The target is an acyl-CoA thioesterase domain-containing protein from Henriciella sp., and the sequence used here may cover only one of its domains. The site is a surface of beta strands with adjoining loops.

Target sequence: MTKDAGLTDSLPDLQIKAPGDAVAKLPEGADESVLSALIIRAMQAHADSLAEARQARTVSVSLDMTGKPFAGGEVSLRSKVDRQTRTIIFMGGELCVQGDVIQKATAIFRLTEAG

Starting design, a 77-residue minibinder: QDLWDIARNRLAKIFGVESKKEADDITDQFLQYYLVGELDENDPAARRFKEKFNSLSEEKKQLGFKAVKEYVKLKMQ

Modelled complex:
Amino acid sequence: MTKDAGLTDSLPDLQIKAPGDAVAKLPEGADESVLSALIIRAMQAHADSLAEARQARTVSVSLDMTGKPFAGGEVSLRSKVDRQTRTIIFMGGELCVQGDVIQKATAIFRLTEAG
Amino acid sequence: QDLWDIARNRLAKIFGVESKKEADDITDQFLQYYLVGELDENDPAARRFKEKFNSLSEEKKQLGFKAVKEYVKLKMQ
């Protein structure tokens, strides 16, 4: 019998406060991949809020690690639309802890008609 | 200094269009074509872009790619 230990419990809940403004709580020692997943999910949620009846599909994501340590706790995920055309969104995002930027991201989304 | 305006103005000259709206549409479609390698066939603006793009000389096509490539490079920095 394979235990289903920790798969769903290892993914922190992302609490969306408003488009481009989200928070999550992380344990001490959270893997860097978890931080990256959170900022990507936050940017996707932001792009989805702008897509209305269309679909926001990721074209590219670039992540920059600042090298600042993370000791757990509440993280702030902020994102801002740098440019939105009718079919493309350029978005920037930051994962912050108490004012310190831990990760920065840029993303490009394509808005396509629902098929 | 607006990077979008720079790219749009370059493409407007290349495509020979004067309308800001048409230039914005062309820039949007060229950008999508550059980034994804395809256009949304269900989007009428994509069909109009394809016709105009295919009518350009090879030199003007390359100038157009240069303009969108520069825009993306600066945006992704």
């Amino acid at each position: 019998m394979t235990k289903d230990a920790g798969l769903t419990d290892s993914l922190p809940d992302l609490q969306i406060k408003a488009p481009g403004d989200a928070v999550a709580k992380l344990p001490e020692g959270a893997d860097e991949s978890v931080l990256s997943a959170l900022i990507i999910r936050a940017m996707q949620a932001h792009a989805d809020s702008l897509a209305e009846a269309r679909q926001a599909r990721t074209v590219s994501v670039s992540l920059d690690m600042t090298g600042k340590p993370f000791a757990g706790g509440e993280v702030s995920l902020r994102s801002k639309v740098d440019r939105q055309t009718r079919t493309i969104i350029f978005m920037g995002g930051e994962l912050c802890v108490q004012g310190d930027v831990i990760q920065k991201a840029t993303a490009i989304f394509r808005l396509t008609e629902a098929g | 200094q607006d990077l979008w305006d720079i790219a749009r103005n370059r493409l407007a000259k290349i495509f020979g269009v004067e309308s800001k709206k048409e230039a914005d549409d062309i820039t949007d479609q060229f950008l999508q074509y550059y980034l994804v390698g395809e256009l949304d066939e269900n989007d009428p603006a994509a069909r109009r872009f394809k016709e105009k793009f295919n009518s350009l000389s090879e030199e003007k096509k390359q100038l157009g790619f240069k303009a969108v490539k520069e825009y993306v490079k600066l945006k992704m920095q």

On the target, the strands display the hydrophobic I88, F90 and I108 alongside the charged R83 and R110, and a loop contributes T85, R86 and T87. The binder meets them mainly with its second and fourth helices and nearby loops. All structures and changes in binding described here are computed predictions, and none has been checked by experiment. Every edit is to the binder, and each mutant is made from and compared with the best design so far, initially the starting design.

D2->Y is predicted to weaken binding. D2, near the binder's N-terminus, forms a salt bridge with the target's R83, which a neutral tyrosine cannot keep. That loss may explain the result, but the mutant cannot be placed reliably, so its contacts are unknown.

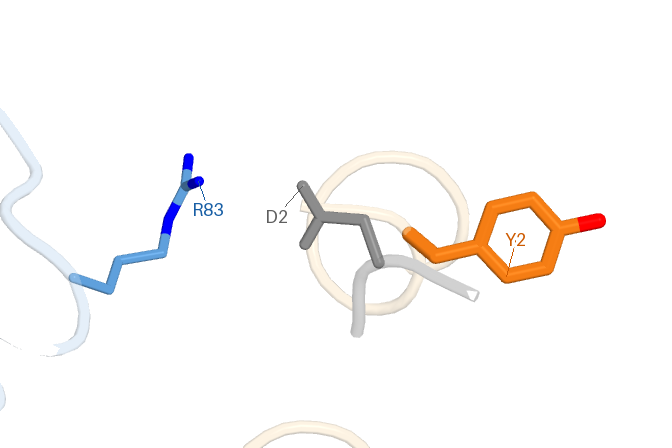
The D2->Y edit near target R83, with the old side chain in gray, the new one in orange and the target in blue. The close-ups each come from a single predicted structure, whose polar contacts are dashed; the text counts only contacts that most of the models share.

D28->N/L35->I ranks worse. In helix 2, D28 hydrogen-bonds to the target's T85 and T87, while L35 rests against target I108. Asparagine removes the charge and isoleucine moves a branch closer to the backbone. Either could matter, and the binding geometry becomes uncertain.

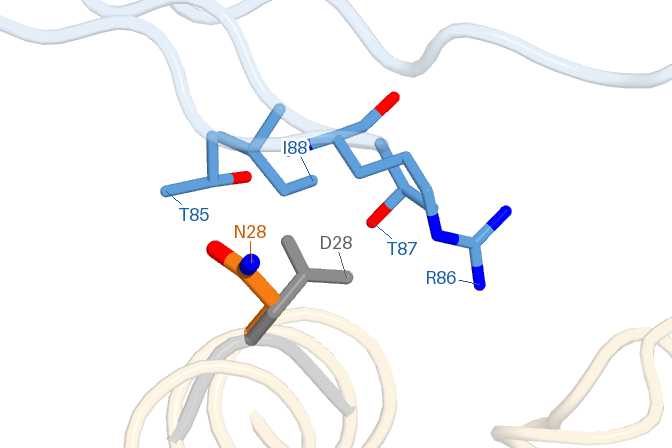
D28->N beside target T85, R86, T87 and I88, with the mutant laid onto the earlier pose.

With D28->G/Y71->H, the modelled interface deteriorates sharply. Glycine has no side chain to reach the target's threonines and tends to loosen helices. In helix 4, histidine offers a smaller, more polar ring where Y71 meets target F90. No dependable placement emerges to show which matters more.

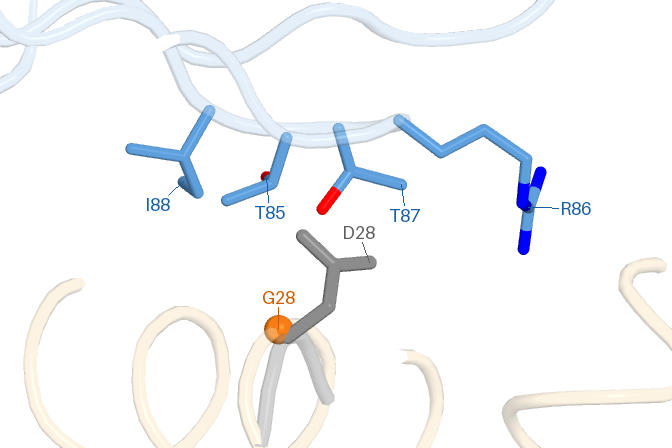
D28->G overlaid on the earlier pose, with target T85, R86, T87 and I88.

D28->N/L35->R is predicted to destabilize the complex greatly, and its arrangement is again unresolved. Since the earlier pairing of N28 with I35 suffered less, arginine seems the poorer choice at 35, plausibly because it brings a charge to the target's hydrophobic I108.

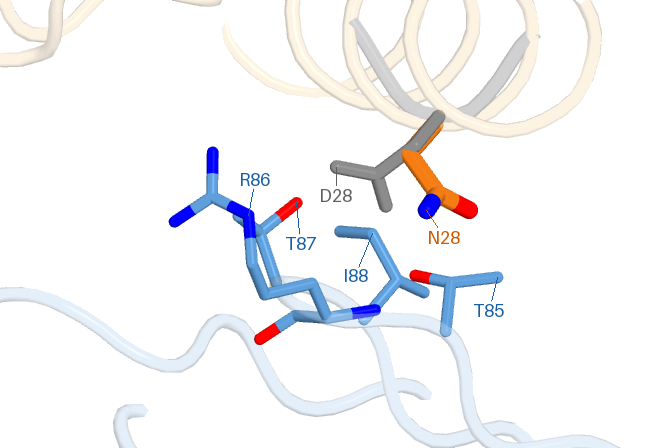
D28->N from this pair, superposed on the earlier pose near target T85, R86, T87 and I88.

L31->Q/K75->R ranks about the same and is not kept. L31 in helix 2 touches the target's I88 and F90; glutamine keeps I88, gives up F90 and hydrogen-bonds to T85. In helix 4, R75 retains the lysine's contact with target F90, reaches R83 and bonds to the backbone of D82. New polar contacts may be offsetting lost hydrophobic ones.

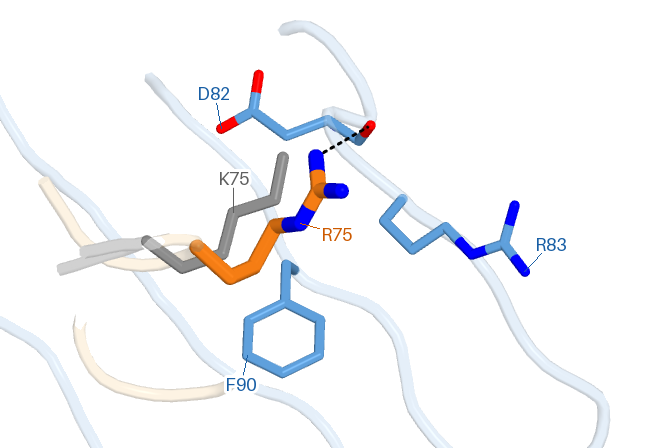
K75->R with target D82, R83 and F90.

V17->A/Y71->F is predicted to strengthen binding. Loop position 17 makes no lasting contact with the target before or after. F71 stays against target F90 without the tyrosine's hydroxyl, which may suit that nonpolar neighbor, though neither edit is tested alone. Elsewhere, binder D28 gains a hydrogen bond to the backbone of target R86, and binder D40 reaches target T112. Both edits are carried forward.

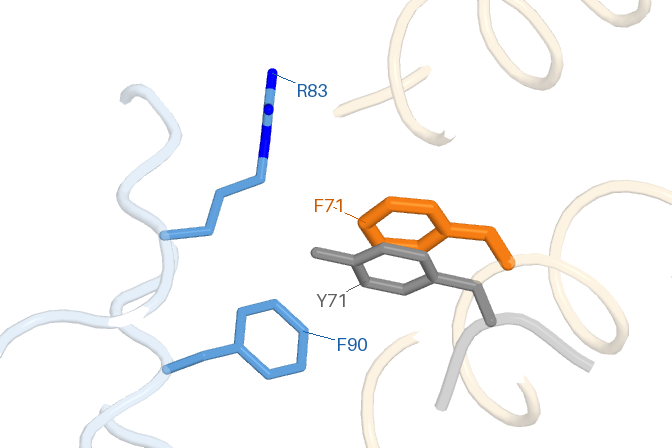
Y71->F next to target R83 and F90.

The modelled interface improves greatly with Q32->Y. In helix 2, the glutamine hydrogen-bonds to the target's T87 and R110 and touches I88. Tyrosine keeps a hydrogen bond to R110 and lies against all three. Its broad ring probably covers this mixed polar and hydrophobic surface more fully while preserving polar bonding. This mutant becomes the best design so far.

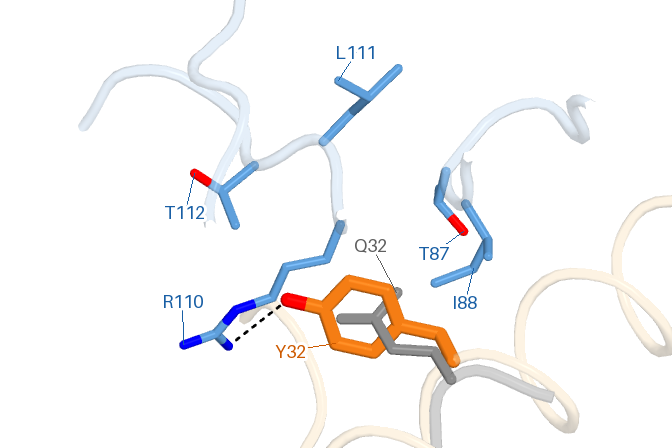
Q32->Y among target T87, I88, R110, L111 and T112.

D40->S ranks far worse. From the loop after helix 2, D40 touches the target's T112 and hydrogen-bonds to the backbone of E113. The shorter serine holds neither contact, and binder D43 also loses touch with E113. The aspartate appears to fasten this loop to the edge of the site.

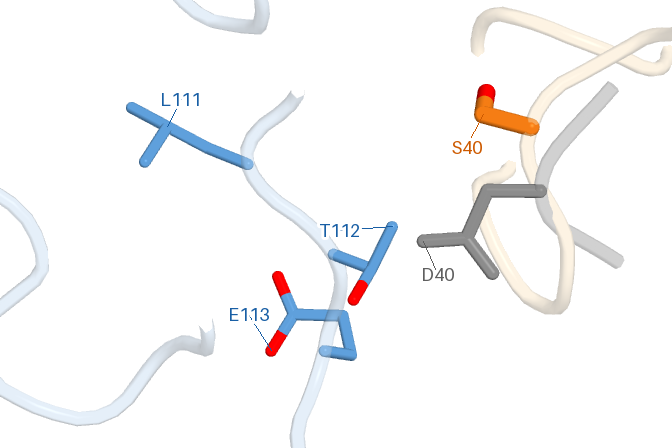
D40->S alongside target L111, T112 and E113.

Y32->N/K75->M is predicted to weaken binding considerably. N32 hydrogen-bonds to the target's T87 and R110 but lacks the ring's close fit, and binder L31 and L35 both lose target I88. M75 keeps target F90 while exchanging R83 for D82. Reduced hydrophobic coverage is a likely cause, although the methionine may contribute.

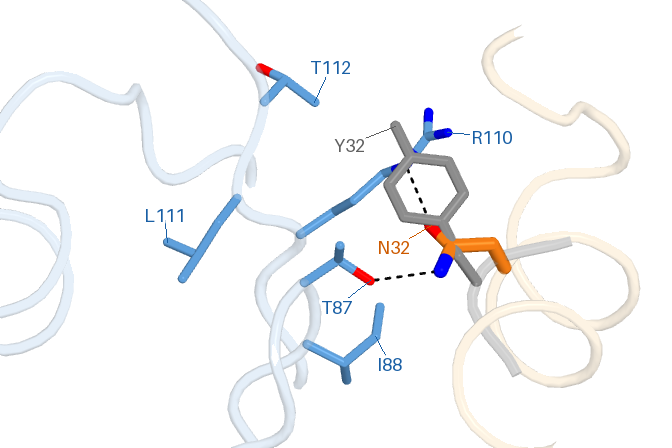
Y32->N with target T87, I88, R110, L111 and T112.

For L31->A/E38->K, the prediction is a strongly destabilized complex. Alanine only grazes the target's I88 and no longer reaches F90. In the binder's loop, E38 forms a salt bridge with target R110, whereas lysine sets one positive charge beside another. Both changes look costly, and their shares cannot be separated.

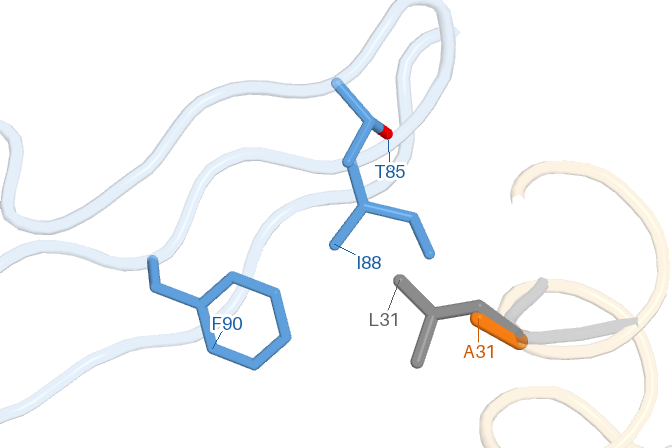
L31->A facing target T85, I88 and F90.

Y32->S/K75->M ranks worse. Serine still touches the target's I88 and hydrogen-bonds to R110, but covers less than the ring does. M75 keeps the lysine's neighbors, target R83 and F90. The drop is smaller than with N32 and the same methionine, perhaps because contact with I88 survives.

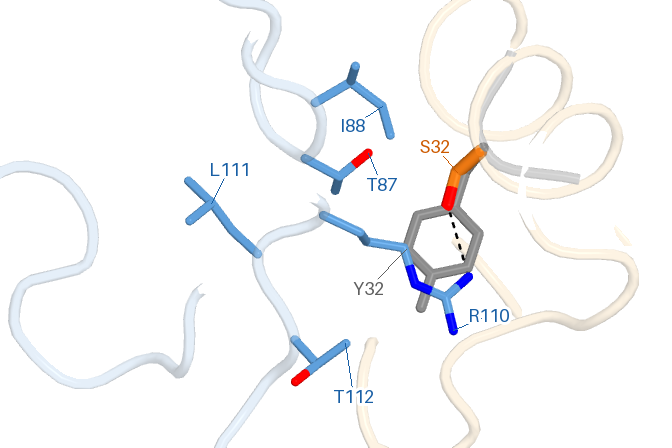
Y32->S shown against target T87, I88, R110, L111 and T112.

E38->P is predicted to destabilize the complex. The salt bridge with target R110 disappears, and proline forms no lasting contact in its place. Binder D40 also lets go of target T112 and E113, suggesting that the rigid proline reshapes the loop as well as removing a useful charge.

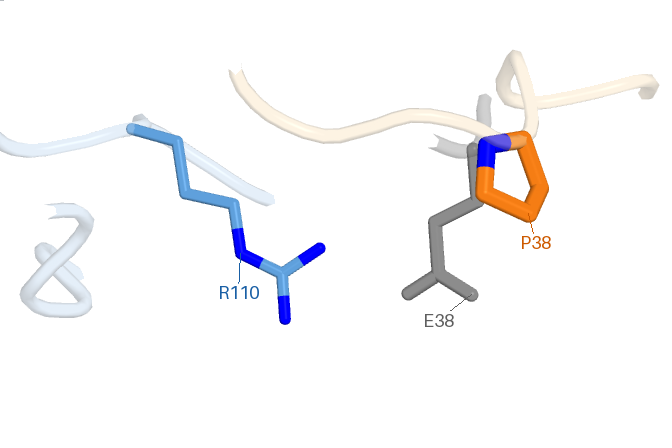
E38->P near target R110.

The modelled interface deteriorates badly with D43->H/K50->R. Loop residue D43 forms a salt bridge with the target's R86, despite also lying near the negative E113, while K50 in helix 3 has no steady partner on the target. Losing the bridge is a plausible cause, but the mutant's position is too uncertain to confirm it.

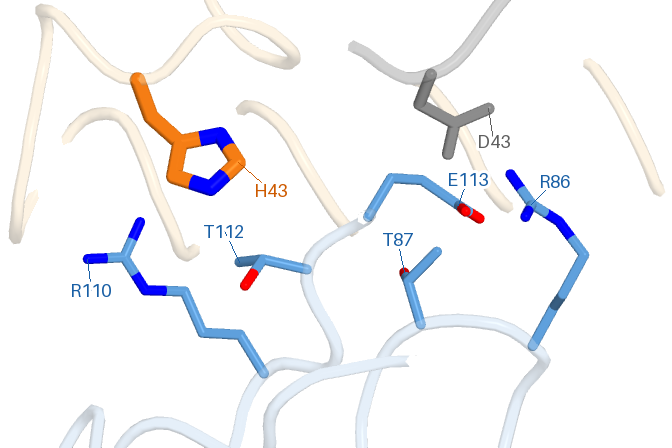
D43->H laid onto the earlier pose, with target R86, T87, R110, T112 and E113.

D28->E/Y32->E ranks much worse. By now D28 has a salt bridge with the target's R86 as well as hydrogen bonds along the T85 to T87 loop. The longer glutamate merely touches T85. E32 bonds to target T87 and gains a salt bridge with R110, but lacks the ring's coverage, and binder D40 loses its hold. Adding negative charge near an arginine does not seem to make up for a poorer fit.

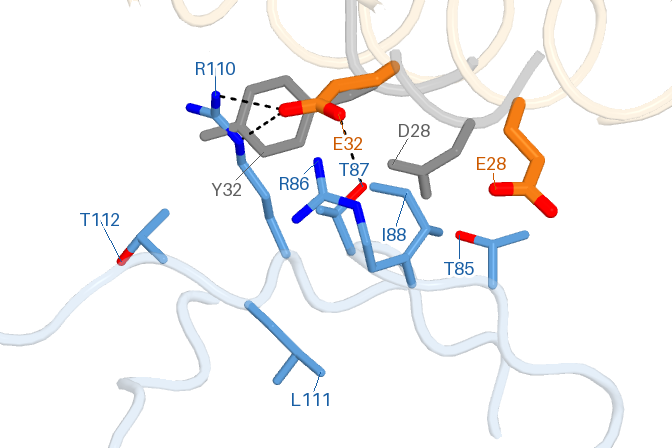
Y32->E and D28->E with target T85, R86, T87, I88, R110, L111 and T112.

L35->Q/D43->N is predicted to weaken binding severely. Glutamine puts a polar group where L35 sits against the target's I88 and I108, and asparagine removes the charge that pairs with target R86. Either loss could be responsible, as the model settles on no trustworthy arrangement.

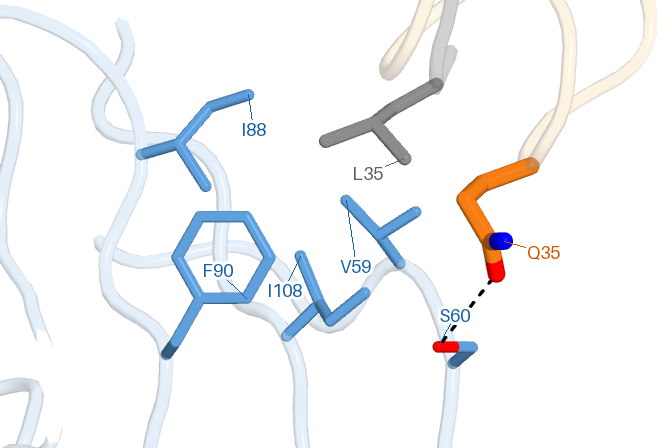
L35->Q near target V59, S60, I88, F90 and I108.

D28->L ranks far worse. Leucine can form neither the aspartate's side-chain hydrogen bonds nor its salt bridge. The binder adopts a different pose, with L28 against the target's R83, T85, I88 and F90. This single edit suggests that D28 helps set the binder's orientation, a role that extra hydrophobic contact does not replace.

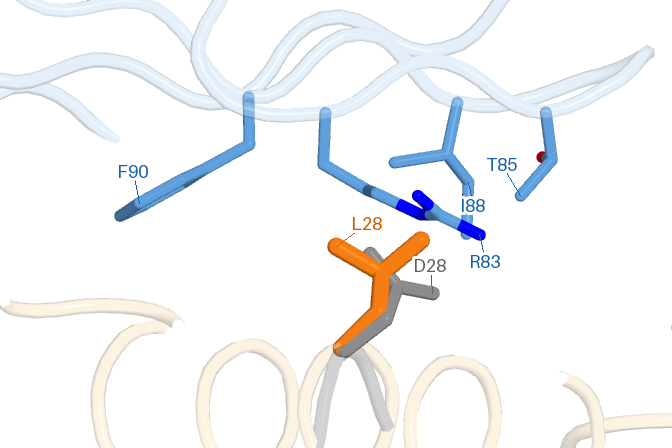
D28->L with target R83, T85, I88 and F90, the old binder laid onto the new pose.

K75->E is predicted to stabilize the complex. The lysine lies against the target's F90 and R83, close to a charge like its own. Glutamate keeps both contacts and adds a salt bridge with R83, which probably accounts for the gain. The edit is carried forward.

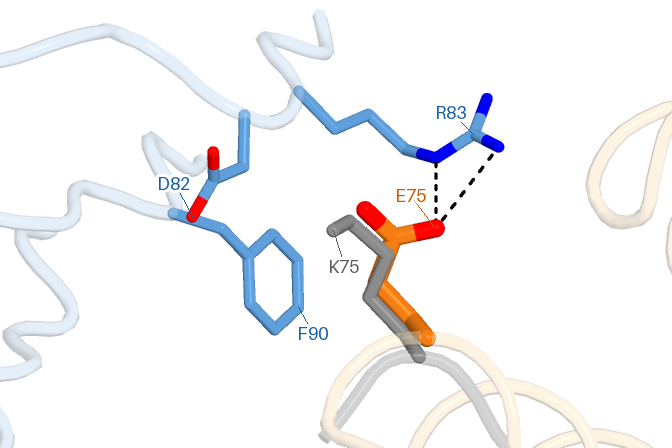
K75->E beside target D82, R83 and F90.

With Y32->T, the modelled interface deteriorates. Threonine hydrogen-bonds to the target's T87 but loses I88 and R110, and binder D28 loses its salt bridge with target R86. With no accompanying edit, this result supports the idea that the tyrosine's size and reach matter.

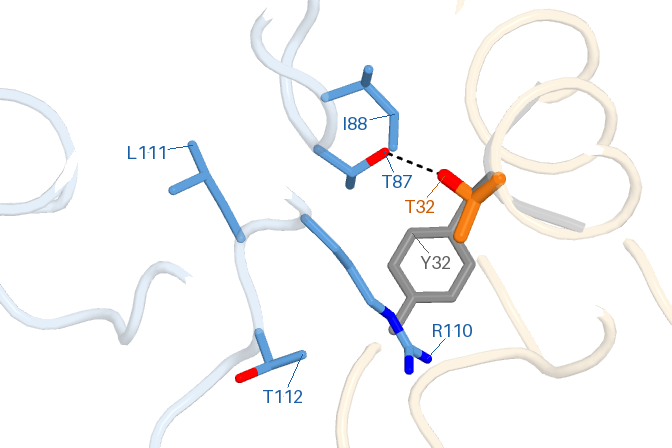
Y32->T among target T87, I88, R110, L111 and T112.

The best design overall carries V17->A/Q32->Y/Y71->F/K75->E. It ranks far better than the starting design, and its interface is predicted with confidence.

Final design: QDLWDIARNRLAKIFGAESKKEADDITDQFLYYYLVGELDENDPAARRFKEKFNSLSEEKKQLGFKAVKEFVKLEMQ

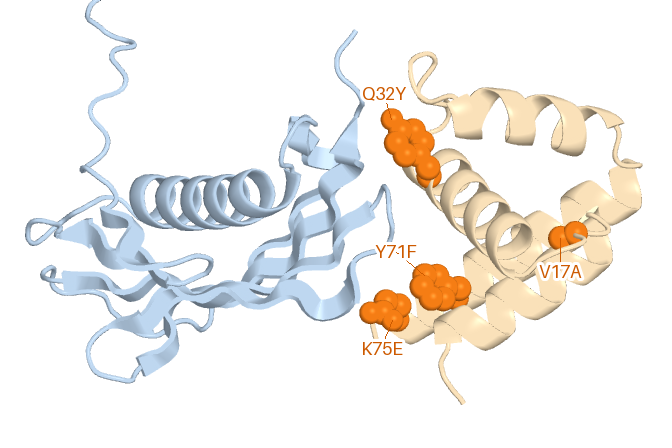
The whole final complex, with the target in pale blue, the binder in pale orange and the side chains that differ from the start as orange spheres.

For this target, the predictions favor a binder with a hydrophobic center surrounded by precisely placed acidic groups. The clearest preferences are tyrosine at binder position 32, spanning the target's T87, I88 and R110, and aspartate at 28, fitted to the T85 to T87 loop. Binder L31, L35, F71 and M76 cover the target's I88, F90 and I108. The evidence for these is less direct: 31, 35 and 71 change only in paired edits, 76 is never varied, and glutamine at 31 is tolerated alongside R75.

Around that center, the predictions favor carboxylates facing the target's arginines: binder D2 and E75 at R83, D28 and D43 at R86, and E38 at R110. Binder D40 secures the edge at target T112 and E113. The changes to avoid are smaller side chains at 32, leucine at 28, serine at 40 and proline at 38. Paired edits also caution against other replacements for D28, alanine at 31, polar or charged groups at 35, a positive charge at 38 and loss of the negative charge at 43.